The target is a protein adenylyltransferase, or possibly one domain of it. Its binding site combines a hydrophobic patch on a helix with a cluster of acidic side chains and the loops nearby.

Target sequence: MSKEEIFEKIARLLKNRGVRKVAVFGSYVRGEEKPESDIDIIVEFSERKSLLELVKIERELSEVLGIKVDLLTEKSISPYLIDTIKREMKVIYG

Starting minibinder, 91 residues: SPYAGVRARLPGLSEEDQKVVRFLIAKFQRHARSDDVPYRRLRLHMAIYRVRLLAETVPDPRLKSALRDLHATQIRVAAAVAARERREAAQ

Backbone model:
């Protein structure tokens, strides 16, 4: 499965869970991913989710994709890193 | 295992909360073992920050205590990883 196909599947699965915006960042965007690399996803949901709900969604998404996933919202990202992430991210839905 | 104390708290949690804590343990262990040195530090930092926020925001005191212990453990594991990196860089 190509990276474009993976991103399209991620966007489709998250859209079913009520997302407004989905972006990818990290090694998959930079072309530096390895077999054990997680796909780094930042999402904005139409309605607020608790951090616990986000971990549950992350676990379920990883199971369905068969690929390790890091699922983040802007609020869950360290203020130290948010500007760096926003500069490199690629919006794939929204 | 540095996670023995955290694992000892699991029986006091709901089944769903146990799954959450186990998932977070396994993910951090995977990141700590990564050979991707430039991004290992970043991923460990992000994971530590997330668990700190979770511990601050969850209402259940048993889950809060487990997440606080996990956060402390992650800090110790990250310090050990950084020490290993310094030894490897010195060779």
């Amino acid at each position: 499965m190509s990276k474009e196909e993976i991103f399209e599947k991620i966007a489709r699965l998250l859209k079913n869970r009520g997302v407004r915006k989905v972006a990818v960042f990290g090694s998959y965007v930079r072309g530096e991913e390895k077999p054990e690399s997680d796909i780094d996803i930042i999402v904005e949901f139409s309605e607020r989710k608790s951090l616990l709900e986000l971990v549950k969604i992350e676990r379920e998404l990883s199971e369905v994709l068969g690929i390790k996933v890091d699922l983040l919202t802007e609020k869950s990202i360290s203020p130290y890193l948010i500007d760096t992430i926003k500069r490199e991210m690629k919006v794939i839905y929204g | 295992s540095p996670y023995a104390g955290v694992r000892a708290r699991l029986p006091g949690l709901s089944e769903e909360d146990q799954k959450v804590v186990r998932f977070l343990i396994a993910k951090f262990q995977r990141h700590a073992r990564s050979d991707d040195v430039p991004y290992r530090r970043l991923r460990l930092h992000m994971a530590i920050y997330r668990v700190r926020l979770l511990a601050e925001t969850v209402p259940d005191p048993r889950l809060k205590s487990a997440l606080r212990d996990l956060h402390a453990t992650q800090i110790r594991v990250a310090a050990a990883v950084a020490a290993r990196e310094r030894r490897e860089a010195a060779q």

All structures and binding outcomes here come from computation, not experiment.

In the starting model, binder Val20, Phe23 and Leu24 on helix 2, with Leu53 and Leu54 on helix 3, cover the target patch of Leu51, Leu52 and Val55. Binder Lys27, Arg30, Arg43 and Arg50 form salt bridges with the target's acidic cluster of Asp38, Asp40, Glu58 and Asp70. Each design makes one replacement in the incumbent, the best design so far, and is judged against it.

What happens when p.Leu54Phe puts an aromatic ring on binder helix 3? The replacement is predicted to diminish binding. Leucine rests against target Leu51 and Leu52, whereas phenylalanine keeps only Leu51, and the salt bridge from binder Arg50 to target Glu58 disappears. The rigid ring probably fits this patch less well. The starting design remains the incumbent.

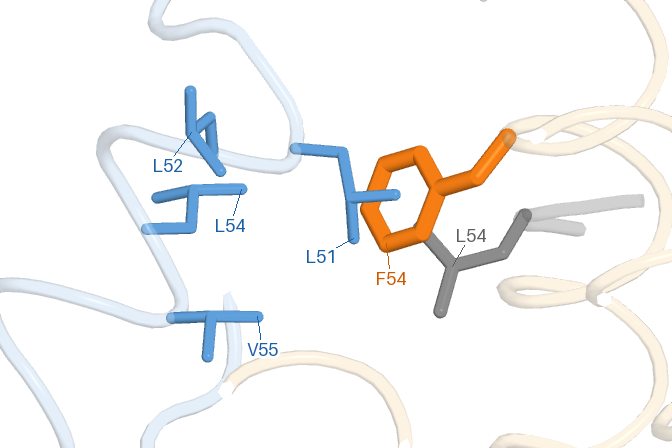
The replacement p.Leu54Phe, with the old side chain gray, the new one orange, and target Leu51, Leu52, Leu54 and Val55 blue. In every panel, a dashed line is a polar contact in that particular model; the text follows the consensus of the predictions, so the two can differ.

Does a charge in a binder loop, from p.Val58Lys, make a difference? Predicted binding stays about level, and the incumbent stands. Valine only grazes target Leu52, and lysine finds no lasting partner, so little seems to be at stake. Binder Lys27 also loses its links to target Asp38 and the Val69 backbone, evidently at little cost.

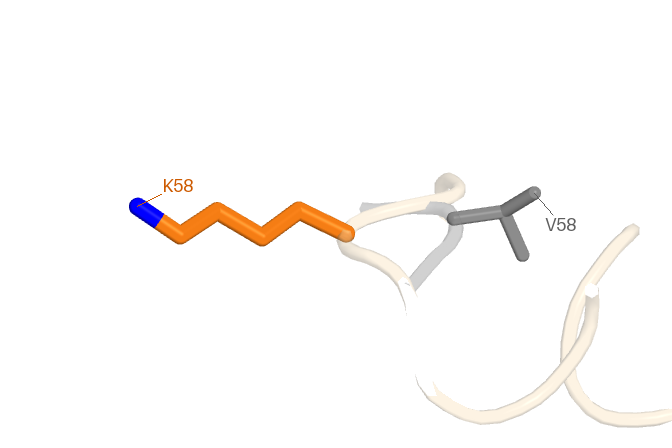
The site of p.Val58Lys, with the old binder superimposed on the new pose and no target residue close enough to show.

How does the larger ring of p.His45Trp fare on helix 3? It leaves modelled binding essentially unchanged and is not kept. Neither histidine nor tryptophan touches the target consistently in this setting, so the added surface has no evident partner to bury itself against.

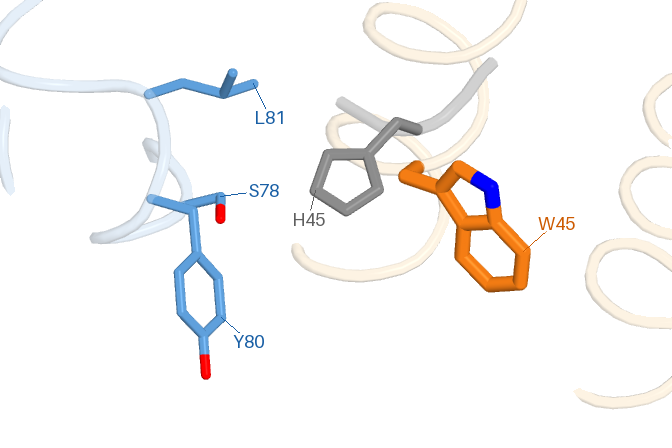
A view of p.His45Trp with target Ser78, Tyr80 and Leu81.

What does p.Arg30Pro do to helix 2? It is predicted to diminish binding sharply, so arginine stays. Binder Arg30 pairs with target Asp38 and lies against Lys68, while the proline design cannot be placed reliably on the target. Proline has neither a charge nor the backbone hydrogen that a helix uses for bonding, and either lack could matter.

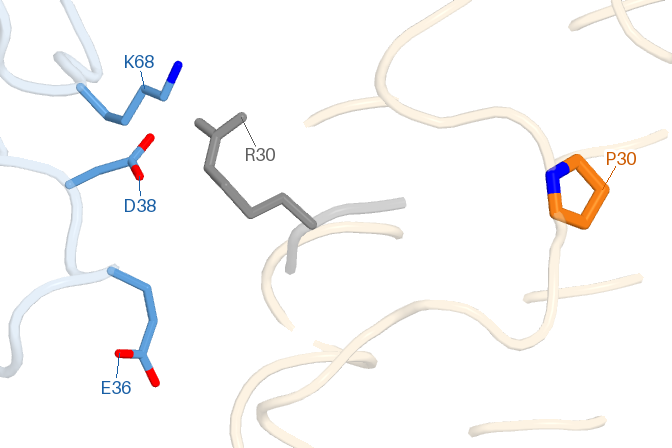
The p.Arg30Pro design overlaid on the earlier pose, beside target Glu36, Asp38 and Lys68.

And if p.Glu16Val removes an acid near the start of the same helix? Computed binding hardly moves, and the incumbent is retained. Valine gives up glutamate's salt bridge with target Arg59 but still leans on target Lys56. That bridge may be worth little, as is common for charge pairs that water can reach.

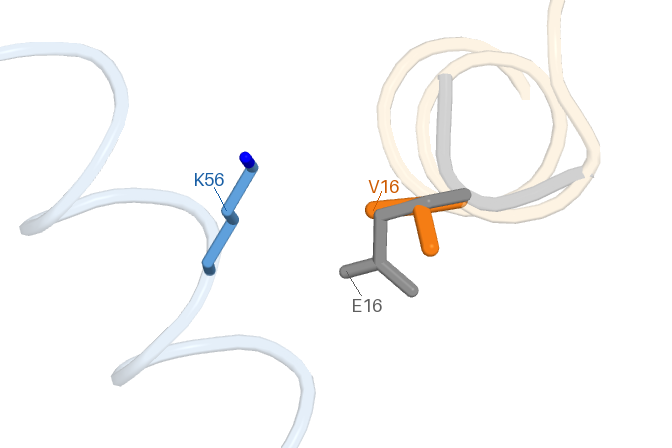
Target Lys56 beside p.Glu16Val, with the old binder fitted onto the new pose.

One turn along, what comes of p.Val20Trp? A large drop in binding is predicted, and valine is kept. Tryptophan preserves the contact with target Leu52 and adds Val55, yet binder Lys19 no longer rests on target Arg59, and binder Lys27 lets go of target Asp38 and Val69. The bulky ring may disturb how helix 2 sits.

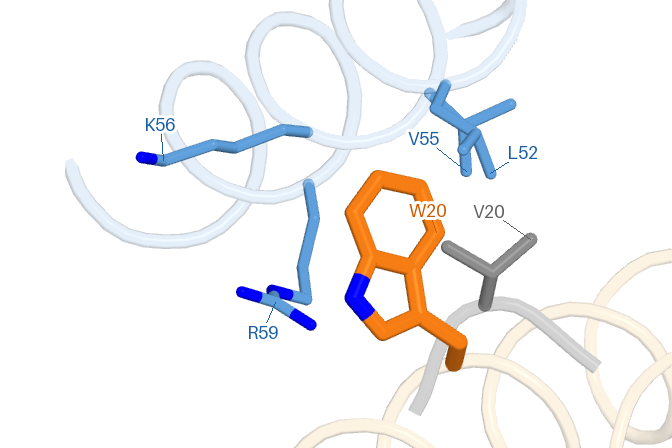
The replacement p.Val20Trp among target Leu52, Val55, Lys56 and Arg59.

Does tyrosine, in p.Val20Tyr, behave any differently? It too is expected to diminish binding greatly and is set aside. Its ring reaches target Lys56 as well as Leu52, while binder Lys27 loses the same links. Both aromatics touch more of the target than valine and fare much worse, which suggests that this position needs a compact side chain.

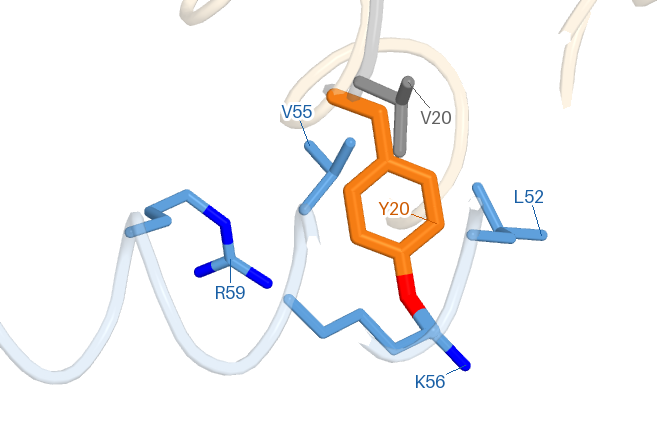
Target Leu52, Val55, Lys56 and Arg59 around p.Val20Tyr.

Back on helix 3, what is the effect of p.Leu54Lys? Predicted binding falls steeply, leaving the incumbent in place. Lysine holds on to target Leu51 but loses Leu52. A likely reason for the fall is that a charged group is costly to hide from water among leucines, which offer it no countercharge.

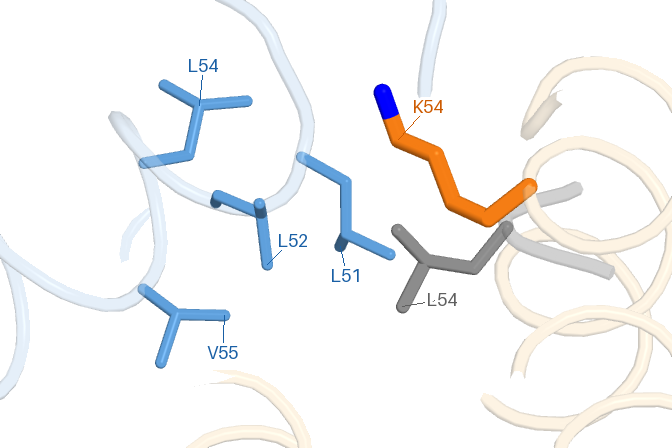
A close-up of p.Leu54Lys with target Leu51, Leu52, Leu54 and Val55.

What if p.Phe23Ile exchanges one hydrophobic shape for another on helix 2? The model has this diminishing binding, so phenylalanine remains. Its ring spans target Val55, Glu58 and Arg59, whereas isoleucine reaches only Arg59. A broad face seems better able to cover both the valine and the carbon stems of the charged residues.

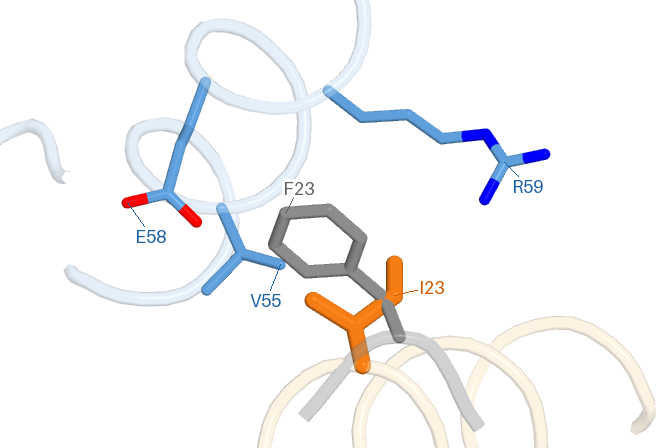
The replacement p.Phe23Ile facing target Val55, Glu58 and Arg59.

How does the binder loop respond to p.Val58Trp? This replacement is predicted to diminish binding and is dropped. Tryptophan turns valine's glancing touch on target Leu52 into real packing, so the local contact does not explain the result. Since flexible lysine is tolerated here, rigid bulk may be the difficulty.

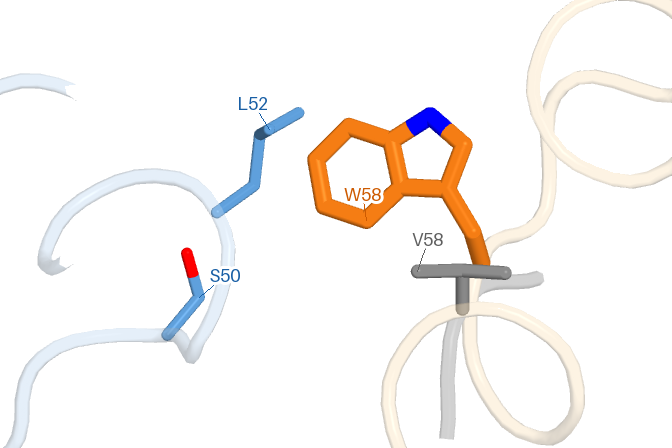
Target Ser50 and Leu52 next to p.Val58Trp.

What follows when p.Glu56Gln turns an acid on helix 3 into an amide? Binding is predicted to diminish severely, and glutamate stays. Binder Glu56 has no stable contact with the target, yet the glutamine design yields no dependable pose. The contacts offer no explanation, though the charge might support the binder's own fold.

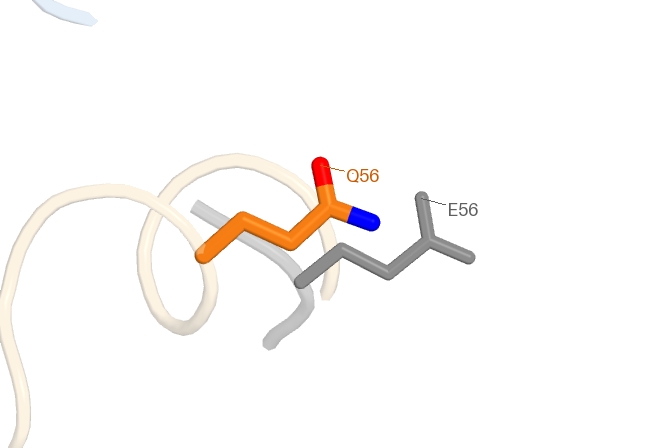
The p.Glu56Gln design placed on the earlier pose, with no target residue near enough to draw.

Over on helix 4, does p.Leu63Gln matter? It diminishes predicted binding, so the incumbent holds. Leucine makes no persistent target contact in the incumbent, and glutamine merely brushes target Leu52. Perhaps leucine contributes to hydrophobic packing within the binder, which a polar amide would serve poorly.

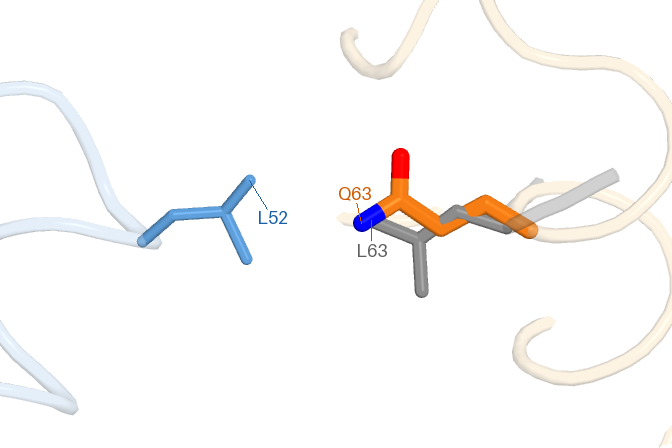
A view of p.Leu63Gln near target Leu52.

Farther along that helix, what about p.His71Leu? The prediction is for much the same binding, and the replacement is not adopted. Neither side chain engages the target, and the other contacts are unaltered, consistent with a position that has little bearing on the interface.

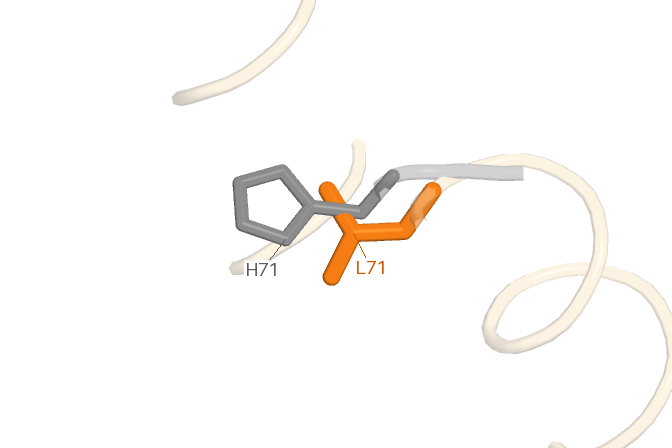
The site of p.His71Leu, with no target residue within drawing range.

What does p.Thr57Phe bring to the end of helix 3? It brings a large predicted loss of binding and is discarded. Neither residue holds a contact with the target, but helix 2 is affected: binder Lys19 leaves target Arg59, and binder Lys27 loses target Asp38. The effect is presumably indirect, acting through the binder's shape.

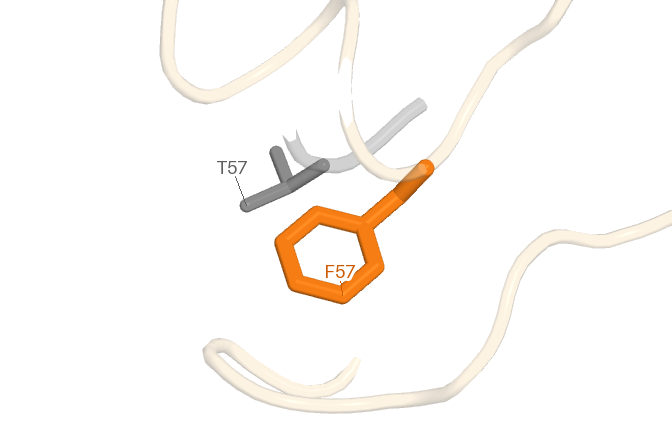
The replacement p.Thr57Phe, with the old binder aligned to the new pose and no target residue close enough to appear.

Would p.Thr57Val, which keeps threonine's size, give another answer? It is also predicted to diminish binding heavily, so threonine stays. Valine likewise has no regular target partner, and the same helix 2 contacts go. Bulk alone cannot account for both designs. Each removes a hydroxyl, which may stabilize the end of the helix by hydrogen bonding.

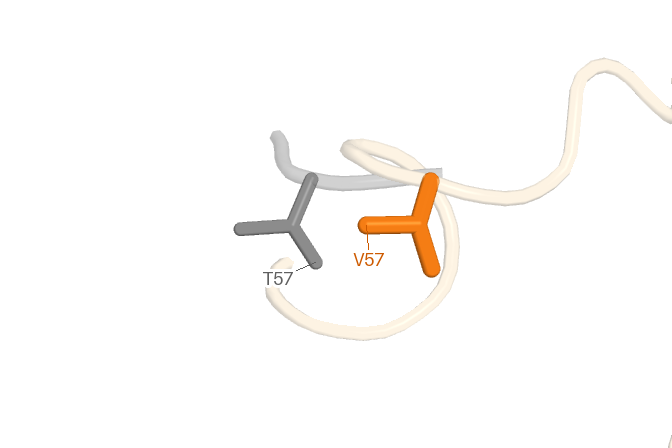
The replacement p.Thr57Val, with the old binder overlaid on the new pose and no target residue in range.

Returning to helix 4, how does p.Leu63Pro turn out? Modelled binding is far weaker, and the starting design is still the incumbent. Proline, like leucine, makes no sustained target contact. Both replacements here may spoil internal packing, with proline perhaps also straining the helical backbone.

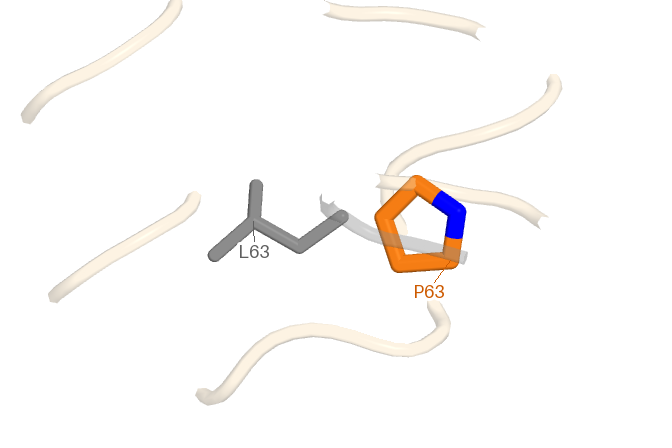
The site of p.Leu63Pro, with the old binder set on the new pose and no target residue near enough to show.

Does it matter which base sits on helix 3, as in p.Arg43Lys? The replacement is predicted to boost binding, and this design becomes the incumbent. Lysine keeps arginine's salt bridges with target Asp40 and Asp70. Nearby, binder Asp36 now pairs with target Lys34, and binder Tyr39 hydrogen bonds to the side chain and backbone of target Asp38. Binder Lys19 also no longer has its charge near target Arg59. The smaller base may let its neighbours settle closer while still satisfying the acids.

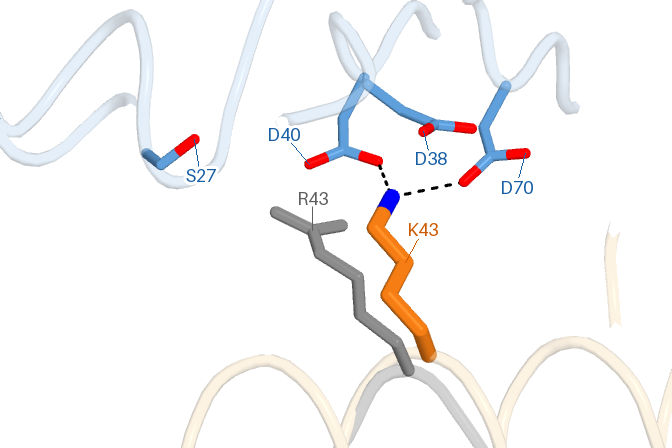
Target Ser27, Asp38, Asp40 and Asp70 around p.Arg43Lys.

With binder Lys43 in place, what does p.Leu54Met do? Predicted binding is about equal, so leucine is retained. Methionine keeps target Leu51 and Leu52 and adds Val55, while binder Tyr39 loses its bond to the target Asp38 side chain. Set beside phenylalanine and lysine, this suggests that the position suits nonpolar side chains able to mould themselves to the patch.

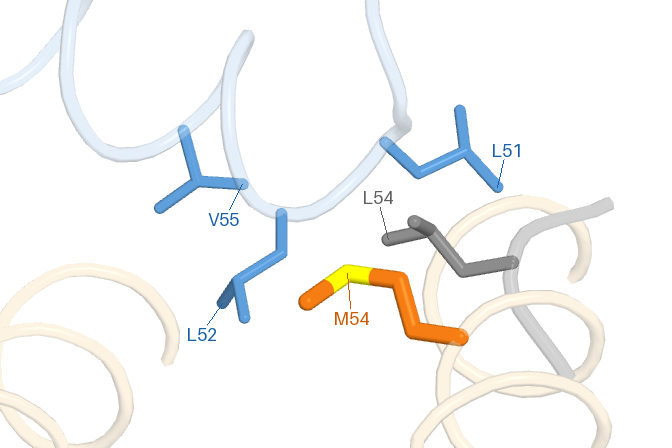
A close-up of p.Leu54Met against target Leu51, Leu52 and Val55.

What happens when p.Leu42Arg trades a hydrophobic residue on helix 3 for a charged one? It boosts predicted binding and joins Lys43 in a new incumbent. The local contacts do not explain this: leucine's packing against target Leu81 is lost, and arginine lies near the similarly charged target Arg30. Elsewhere, binder His45 now rests on target Ser78 and binder Arg50 on target Leu51, although binder Tyr39 loses its bond to the target Asp38 side chain. A small shift of helix 3 may outweigh the costs.

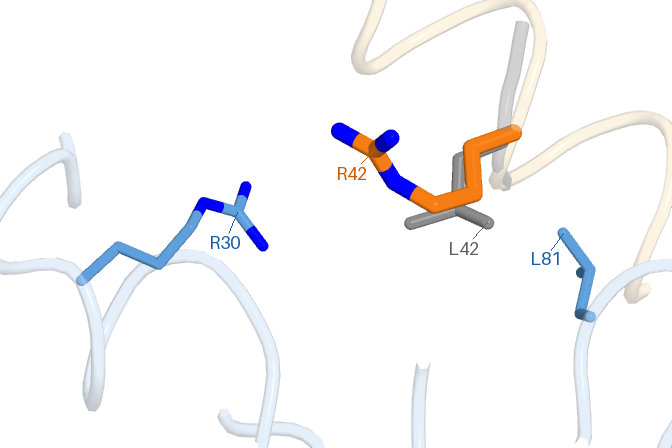
The replacement p.Leu42Arg with target Arg30 and Leu81.

The best design overall carries p.Leu42Arg/p.Arg43Lys and is predicted to bind far better than the start, with a confidently modelled interface.

Its sequence is: SPYAGVRARLPGLSEEDQKVVRFLIAKFQRHARSDDVPYRRRKLHMAIYRVRLLAETVPDPRLKSALRDLHATQIRVAAAVAARERREAAQ

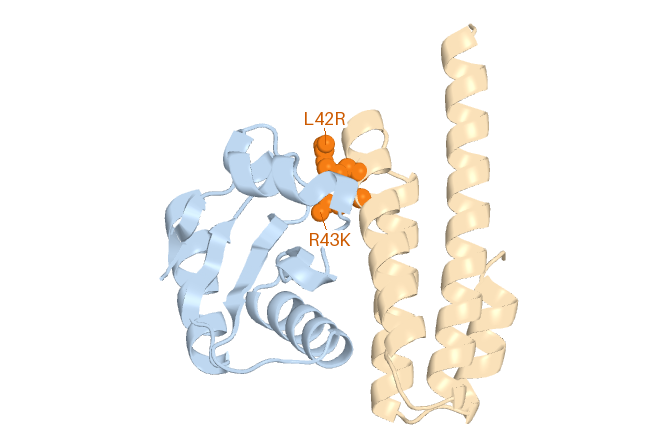
The whole final complex, with the target pale blue, the binder pale orange and the side chains that differ from the start as orange spheres.

The predictions favor a binder that covers target Leu51, Leu52 and Val55 with well-fitted hydrophobic side chains: compact valine at binder position 20, an aromatic ring at 23, and leucine or methionine at 54, alongside Leu24 and Leu53. They also favor bases facing the target's acidic cluster, namely binder Lys27, Arg30, Arg50 and, at 43, lysine over arginine. Arginine is preferred to leucine at binder position 42, apparently for indirect reasons. In the final model, binder His45, Met46 and Tyr49 extend the interface over the target stretch from Ser76 to Leu81.

The same predictions argue against large rings at binder positions 20, 54 and 58, lysine at 54, and proline at helical positions 30 and 63. They also favor keeping binder Glu56, Thr57 and Leu63, which seem to matter despite having little or no contact with the target.